# Fitting a nanobody to a helix-turn-helix regulator

How does a binder cover greasy side chains while satisfying the charges beside them? That is the problem posed by this helix-turn-helix transcriptional regulator from Actinomycetes, whose largely helical site mixes aromatic rings and leucines with acids and histidines.

Target sequence: MLRAMHAAPGRPWTLASLADTAGVSRSTLADRFVKVVGKPPLTYLKDWRMTLAADLLAESTSTVAAVAHQVGYADAFGFSTAFKRFHGVNPTECRTSCRT

Starting nanobody: QVQLQESGGGLVQPGGSLRLSCAASGFALRYRLMYWVRQAPEKGLEWVSTIWPDGKTKYYKDSVKGRFTVSRDNAKNTLYLQMNSLKPEDAAQYYCAKIDVSRGYGYPHDASGLYRGQGTQVTVSS

Here is the predicted structure of the unmutated complex.
């Protein structure tokens, strides 16, 4: 289940689809995930998406919109807002700052 | 260009301590998921620890939990591994590493698909 999130960050995961992948109920998934990982499943997914996005911005020539799509955001504006909240800089700033 | 330079390895007695450093250049450590991995002679690459960009979310291989502490100093662009209560089985070449996006997406708790430095040798003599 954790591996599935990391392998397919752009997939529109829900608590239900994660639970189905793990073969357990949604409440069981949420309880086990917090116990083992320390975060709710969808919070962990968001954090992973933002972390991976920084690497993609710094180490590829992909546009901000393409990176947003790769990590599961429908549009660059929503992605940029979430990114800045997580990292403290917007994606364009990160492309410069993350390289230095 | 991205570079990772490990240091701080050496010879230590069982029960001793070492602090490894990883100087990063060509990228800002602050935003990145970082790893420590190790390789003993004739063994595969083994995941040791992962630290997330917040500097507080940390994961450890079970055999080192409670003895090793990963940390980072973003102002110095440096990753650390404090290793206490060292055992002969901890002897290995230790590498800091990061996601290599050209090889796909990294996996927490897994040593595969990572860009790593040259490493620093830790030897535990009995």
């Amino acid at each position: 289940m954790l591996r599935a999130m990391h392998a397919a960050p752009g997939r529109p995961w829900t608590l239900a689809s994660l639970a189905d992948t793990a073969g357990v109920s949604r409440s069981t998934l949420a309880d086990r995930f917090v116990k083992v990982v320390g975060k709710p499943p969808l919070t962990y997914l968001k954090d992973w998406r933002m972390t991976l996005a920084a690497d993609l911005l710094a180490e590829s020539t992909s546009t901000v919109a393409a990176v947003a799509h790769q990590v599961g955001y429908a549009d660059a504006f929503g992605f940029s807002t979430a990114f800045k909240r997580f990292h403290g800089v917007n994606p364009t700033e990160c492309r410069t700052s993350c390289r230095t | 260009q991205v570079q990772l330079q490990e240091s701080g390895g050496g010879l230590v007695q069982p029960g001793g301590s070492l602090r490894l450093s990883c100087a990063a250049s060509g990228f800002a450590l602050r935003y990145r998921l970082m790893y420590w991995v190790r390789q003993a002679p004739e063994k595969g690459l083994e995941w040791v620890s992962t630290i997330w960009p917040d500097g507080k979310t940390k994961y450890y291989k079970d055999s080192v939990k409670g003895r090793f502490t990963v940390s980072r100093d973003n102002a110095k662009n440096t990753l650390y591994l404090q290793m206490n209560s060292l055992k002969p089985e901890d002897a290995a070449q230790y590498y800091c590493a990061k996601i290599d996006v050209s090889r796909g997406y990294g996996y927490p708790h897994d040593a595969s698909g990572l860009y790593r430095g040259q490493g620093t040798q830790v030897t535990v003599s009995s």

All structures and binding effects here are computed, with none measured experimentally. Numbering runs sequentially along each chain, without an antibody scheme. Target residues are always marked as such; the others belong to the nanobody, whose binding loops are CDR1, CDR2 and CDR3. Each mutant is compared with the template, the best design so far.

## 1. G106->S

Would G106->S, in CDR3, bind better or worse than the template?

Result: About the same, by prediction, so the template stays. G106 only grazes target H6 and W48. S106 adds a hydrogen bond from its backbone to target H6, without evident benefit.

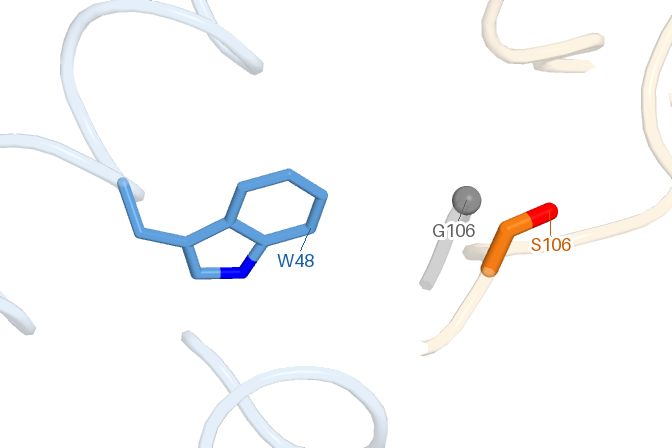
G106->S near target W48, with the old side chain gray, the new one orange and target residues blue. Dashes in these pictures mark polar contacts in a single prediction; the text follows the consensus of the predictions, so the two can differ.

## 2. L33->T/W52->L

Does L33->T/W52->L gain or lose affinity?

Result: It loses predicted affinity. In CDR2, W52 rests against target Y44, D47 and W48, while L33 in CDR1 makes little contact. The mutant cannot be placed reliably, so the missing ring is only a suspect.

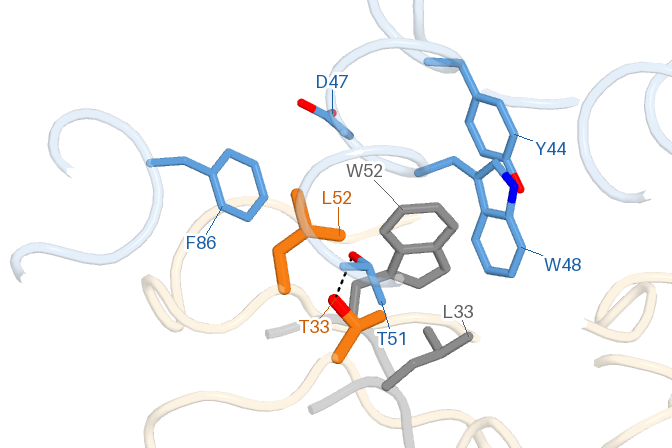
W52->L and L33->T with target Y44, D47, W48 and T51.

## 3. Y105->F/Y107->N/H109->F

Should we expect the CDR3 mutant Y105->F/Y107->N/H109->F to keep, gain or lose binding?

Result: A predicted gain, making this the template. F105 retains tyrosine's contacts with target P9 and L52. N107 gives up packing against target R3 but adds a hydrogen bond to target H6. F109 reaches target L2 and H6, where histidine had no stable partner. This mutant alone cannot apportion the credit.

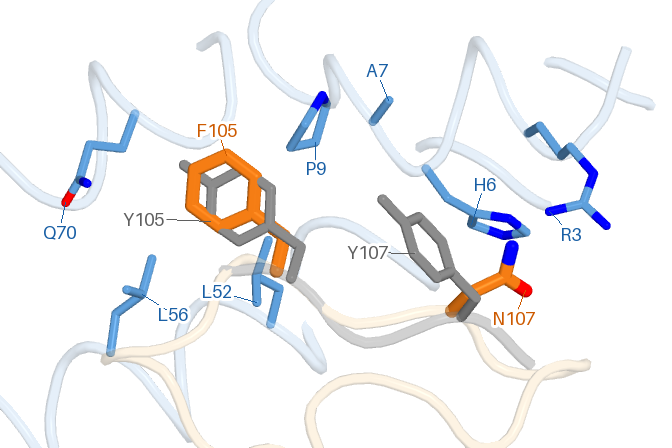
Y105->F and Y107->N with target R3, H6, P9 and L52.

## 4. Y31->L/W52->K

Would Y31->L/W52->K bind better or worse?

Result: Far worse in the prediction. Y31, in CDR1, nestles among target H87, V89, C94, S97 and C98, while W52 covers another patch. Removing both rings probably costs much packing, though the mutant's position is too uncertain to tell.

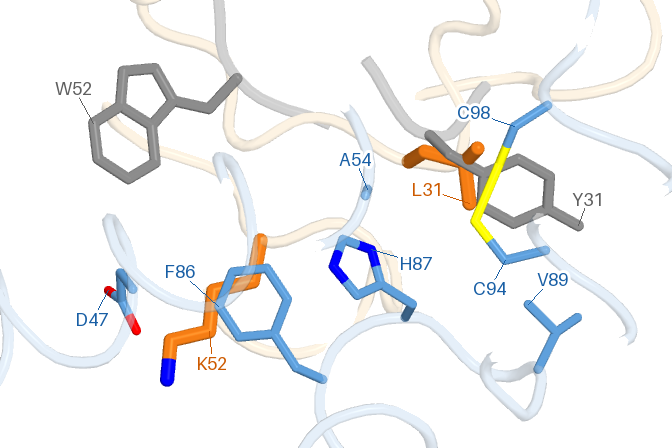
Y31->L/W52->K with target D47, H87, V89 and C98.

## 5. R32->M/P53->Q/Y59->I

Does affinity rise or fall with R32->M/P53->Q/Y59->I?

Result: Computed affinity falls. Neutral M32, in CDR1, cannot form arginine's salt bridges to target D55 and E59, and K98 loses its bridge to target E59 too. In CDR2, Q53 gains a hydrogen bond to target T51, while I59 loses one to the backbone of target V37. The lost polar contacts may outweigh the new ones.

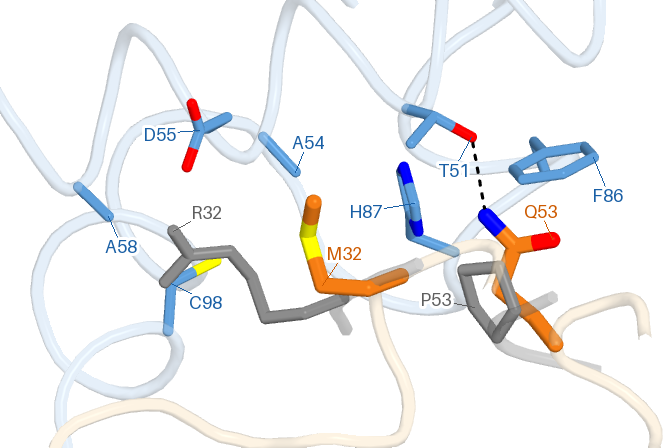
R32->M and P53->Q with target T51, D55 and F86.

## 6. G106->S

On the current template, does G106->S keep, gain or lose binding?

Result: It is expected to lose binding. Both glycine and serine merely brush target H6 and W48, and the contacts offer no clear explanation. A neutral mutation need not stay neutral when its neighbours change.

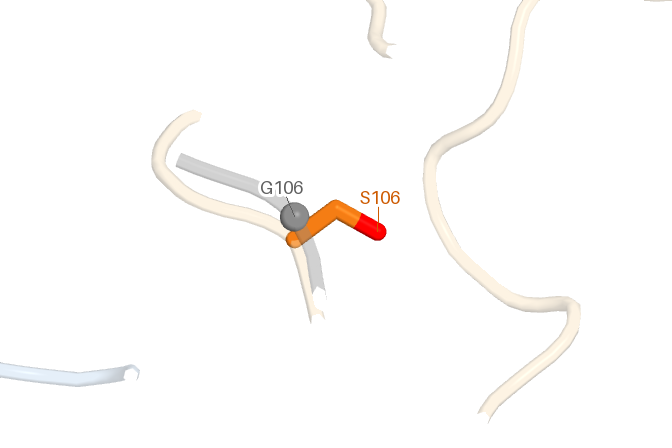
G106->S, with no target residue close enough to draw.

## 7. F27->K/W52->M/G106->N

Is F27->K/W52->M/G106->N a better or worse binder?

Result: It is modelled as far worse. K27 gains a hydrogen bond to the backbone of target A58, and N106 remains peripheral. M52 keeps target D47 but loses target Y44, W48 and T51, suggesting that a flexible chain replaces a broad ring poorly. Y59 and K98 also lose polar contacts.

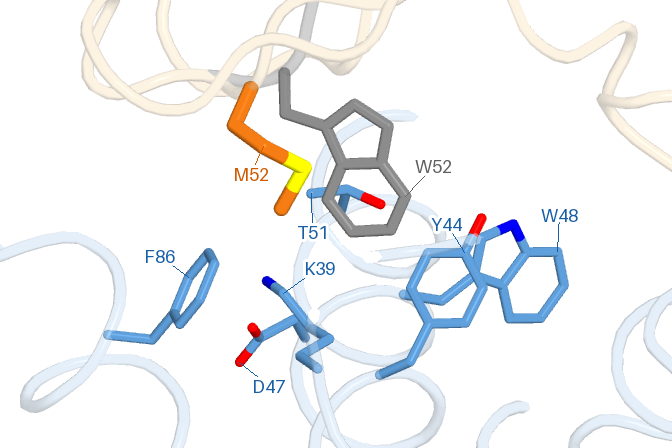
W52->M with target Y44, D47, W48 and T51.

## 8. I99->P

Does I99->P, in CDR3, gain or lose affinity?

Result: Predicted affinity drops. The side chain's packing moves from target W48 to target L52, and Y59 loses its hydrogen bond. Proline's constrained backbone may shift how the nanobody sits.

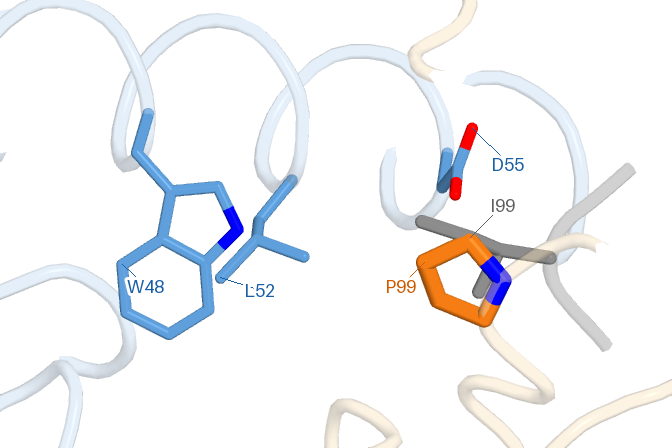
I99->P with target W48, L52 and D55.

## 9. R32->N

Is R32->N likely to keep, gain or lose binding?

Result: A large loss is predicted. R32 pairs with target D55 and E59, whereas the shorter, uncharged asparagine scarcely reaches the former. This single mutation suggests that the acidic patch needs a long, positive partner.

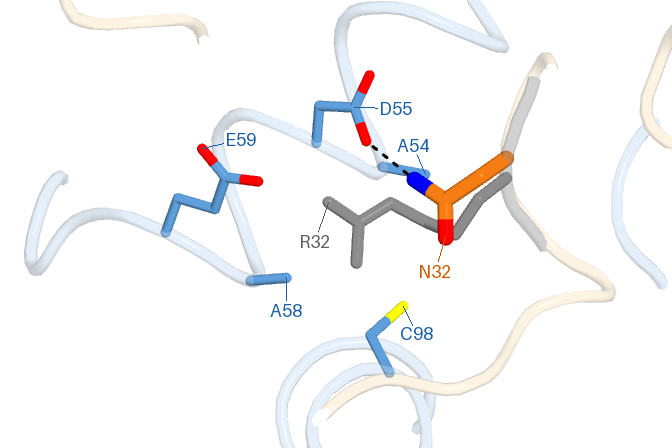
R32->N with target D55 and E59.

## 10. L29->I/A111->P

Would L29->I/A111->P bind better or worse?

Result: Better, by prediction, and it becomes the template. Neither position, in CDR1 and CDR3 respectively, touches the target consistently before or after. An effect on loop shape is possible, but the contacts leave the gain unexplained.

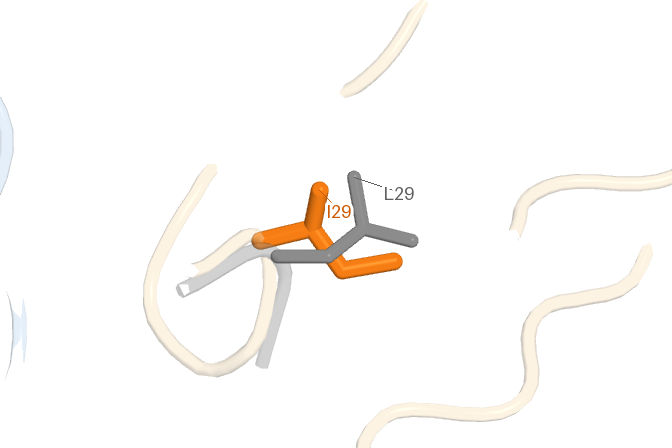
L29->I, with no target residue near enough to show.

## 11. V101->I

Does V101->I, in CDR3, raise or lower affinity?

Result: It raises computed affinity and is carried forward. I101 keeps valine's contact with target L56 and its backbone hydrogen bond to target E59, but stops packing against target D55 and E59. F105 now reaches target L56, and D110 forms a salt bridge with target R3, so the benefit may come from the loop resettling.

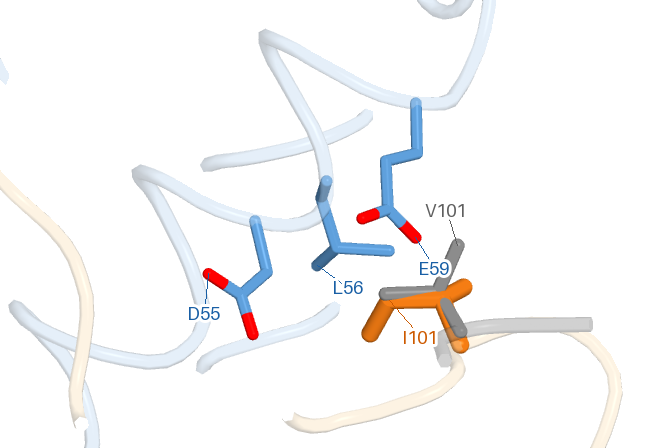
V101->I with target D55, L56 and E59.

## 12. F109->V

Should F109->V keep, gain or lose binding?

Result: It is expected to lose heavily. In this template F109 lies against target V37. Valine meets target R3 instead, and N107 loses its hydrogen bond to target H6. The ring may help position this stretch of CDR3.

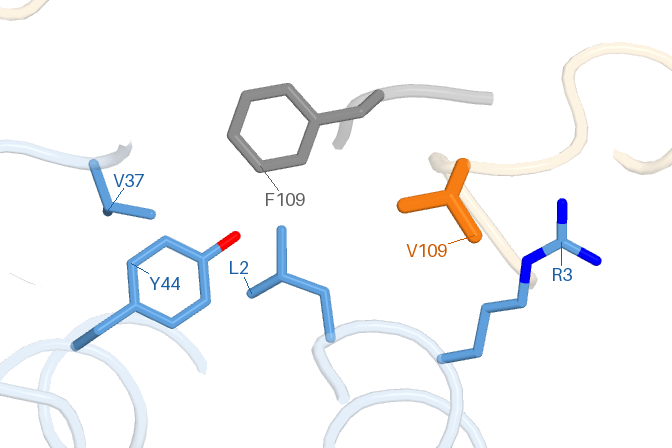
F109->V with target L2, R3, V37 and Y44.

## 13. Y31->V/Y59->W/F109->I

Would Y31->V/Y59->W/F109->I bind better or worse?

Result: Predicted binding is far worse. The mutations remove the Y31 ring and alter both Y59 and F109, which contact target V37. With no dependable model of the complex, none can be singled out.

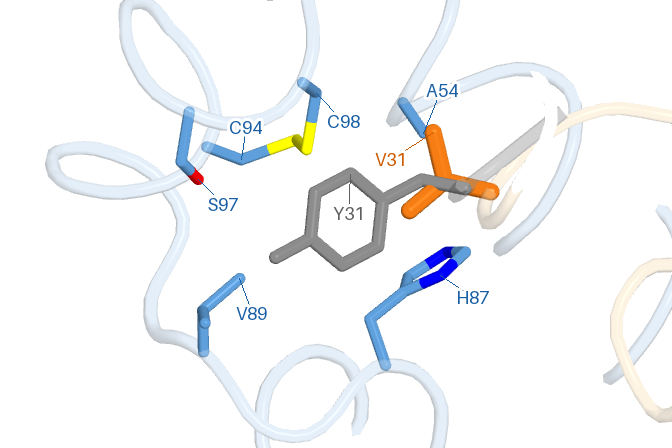
Y31->V with target H87, V89, C94 and C98.

## 14. N107->Y

Does the reversion N107->Y gain or lose affinity?

Result: Computed affinity falls sharply. Tyrosine spreads across target L2, R3 and H6 but lacks asparagine's hydrogen bond to that histidine, and F105 slips off target L56. A small polar partner seems to suit this spot better than extra bulk.

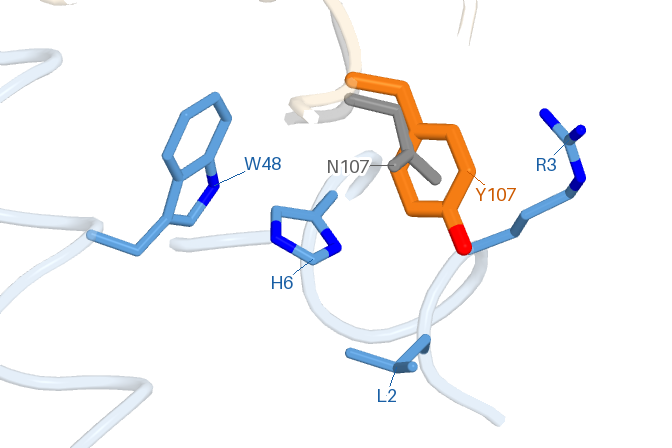
N107->Y with target L2, R3, H6 and W48.

## 15. A28->Y/P53->V/G106->W

Is A28->Y/P53->V/G106->W expected to keep, gain or lose binding?

Result: The prediction is a large loss. Y28 trades alanine's backbone hydrogen bond with target C98 for packing. V53 leaves target T51 for target F86, and W106 presses against target W48 and L52. Y31 and W52 each lose some packing, so the added bulk may disturb the existing fit.

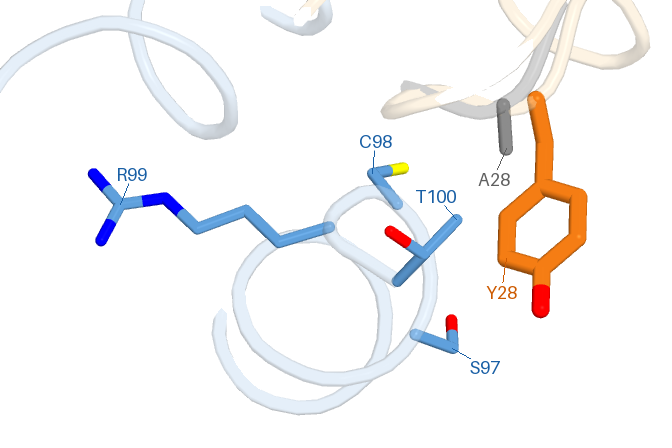
A28->Y with target S97, C98, R99 and T100.

## 16. F105->Y

Would the reversion F105->Y bind better or worse?

Result: Neither, as modelled, so F105 stays. Both rings cover target P9 and L52, although tyrosine misses target L56. This hints that mutant 3 owes its gain more to its other mutations.

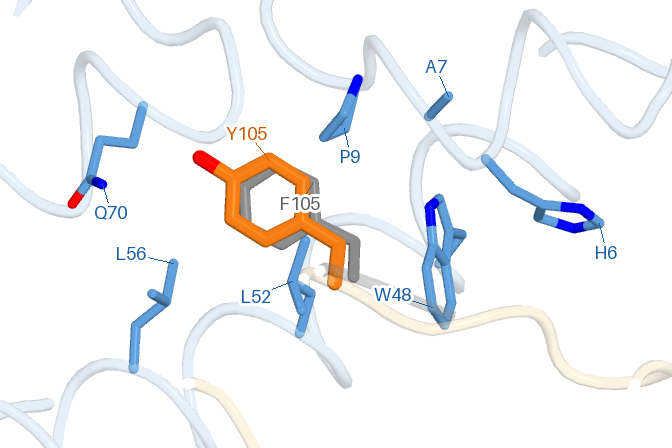
F105->Y with target P9, L52 and L56.

## 17. G26->D

Does G26->D, in CDR1, gain or lose affinity?

Result: Predicted affinity is essentially unchanged, and the template stays. Glycine skims target T100, and aspartate skims target R99 and T100, probably too lightly to matter.

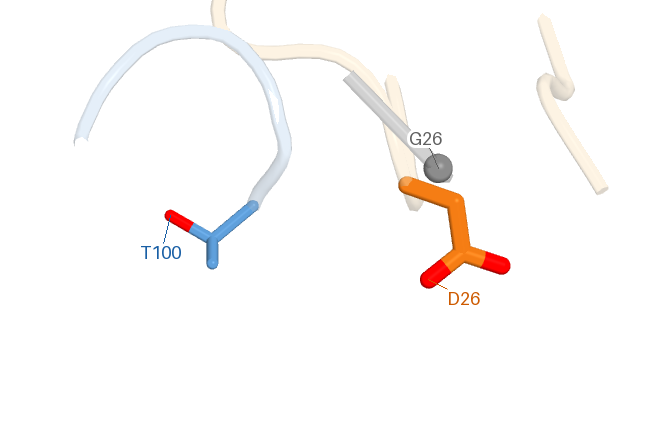
G26->D beside target T100.

## 18. Y31->H

Should we expect Y31->H to keep, gain or lose binding?

Result: A loss is predicted. Histidine gains a hydrogen bond to target H87 but gives up target V89, while D110 loses its salt bridge. The larger tyrosine ring seems to fill this patch better.

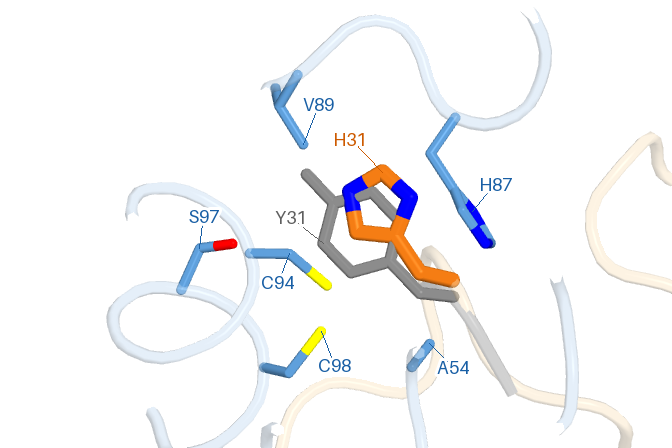
Y31->H with target H87, V89, C94 and C98.

## What this target wants

The best design is mutant 11, which carries L29->I/V101->I/Y105->F/Y107->N/H109->F/A111->P and is predicted to bind far better than the start.

Final sequence: QVQLQESGGGLVQPGGSLRLSCAASGFAIRYRLMYWVRQAPEKGLEWVSTIWPDGKTKYYKDSVKGRFTVSRDNAKNTLYLQMNSLKPEDAAQYYCAKIDISRGFGNPFDPSGLYRGQGTQVTVSS

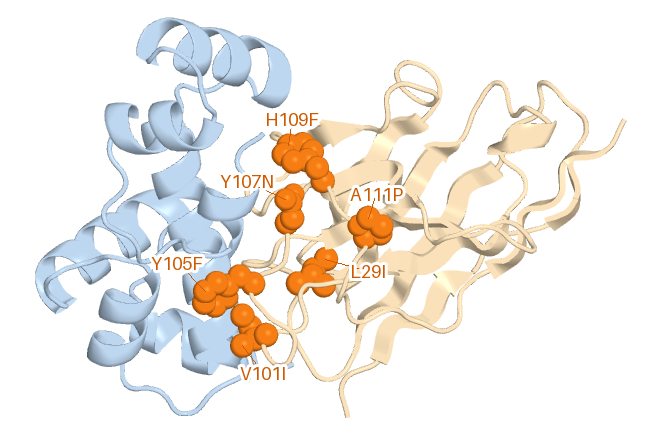
The final complex, with the target pale blue, the nanobody pale orange and mutated side chains as orange spheres.

The predictions favor aromatic packing combined with well-placed polar groups. Single mutations support tyrosine at 31 against target H87 and V89, arginine at 32 for target D55 and E59, and asparagine at 107 for target H6. They also support isoleucines at 99 and 101, against target W48 and L56, and phenylalanine at 109. The broad W52 ring looks important too, although it only ever changes alongside other residues. Position 105 accepts phenylalanine or tyrosine, and I29 and P111 are favored as a pair.

The predictions argue against shrinking the rings at 31 and 109, neutralizing R32, putting proline at 99 or adding bulk at 106 and 107. A new contact is best judged together with whatever it displaces.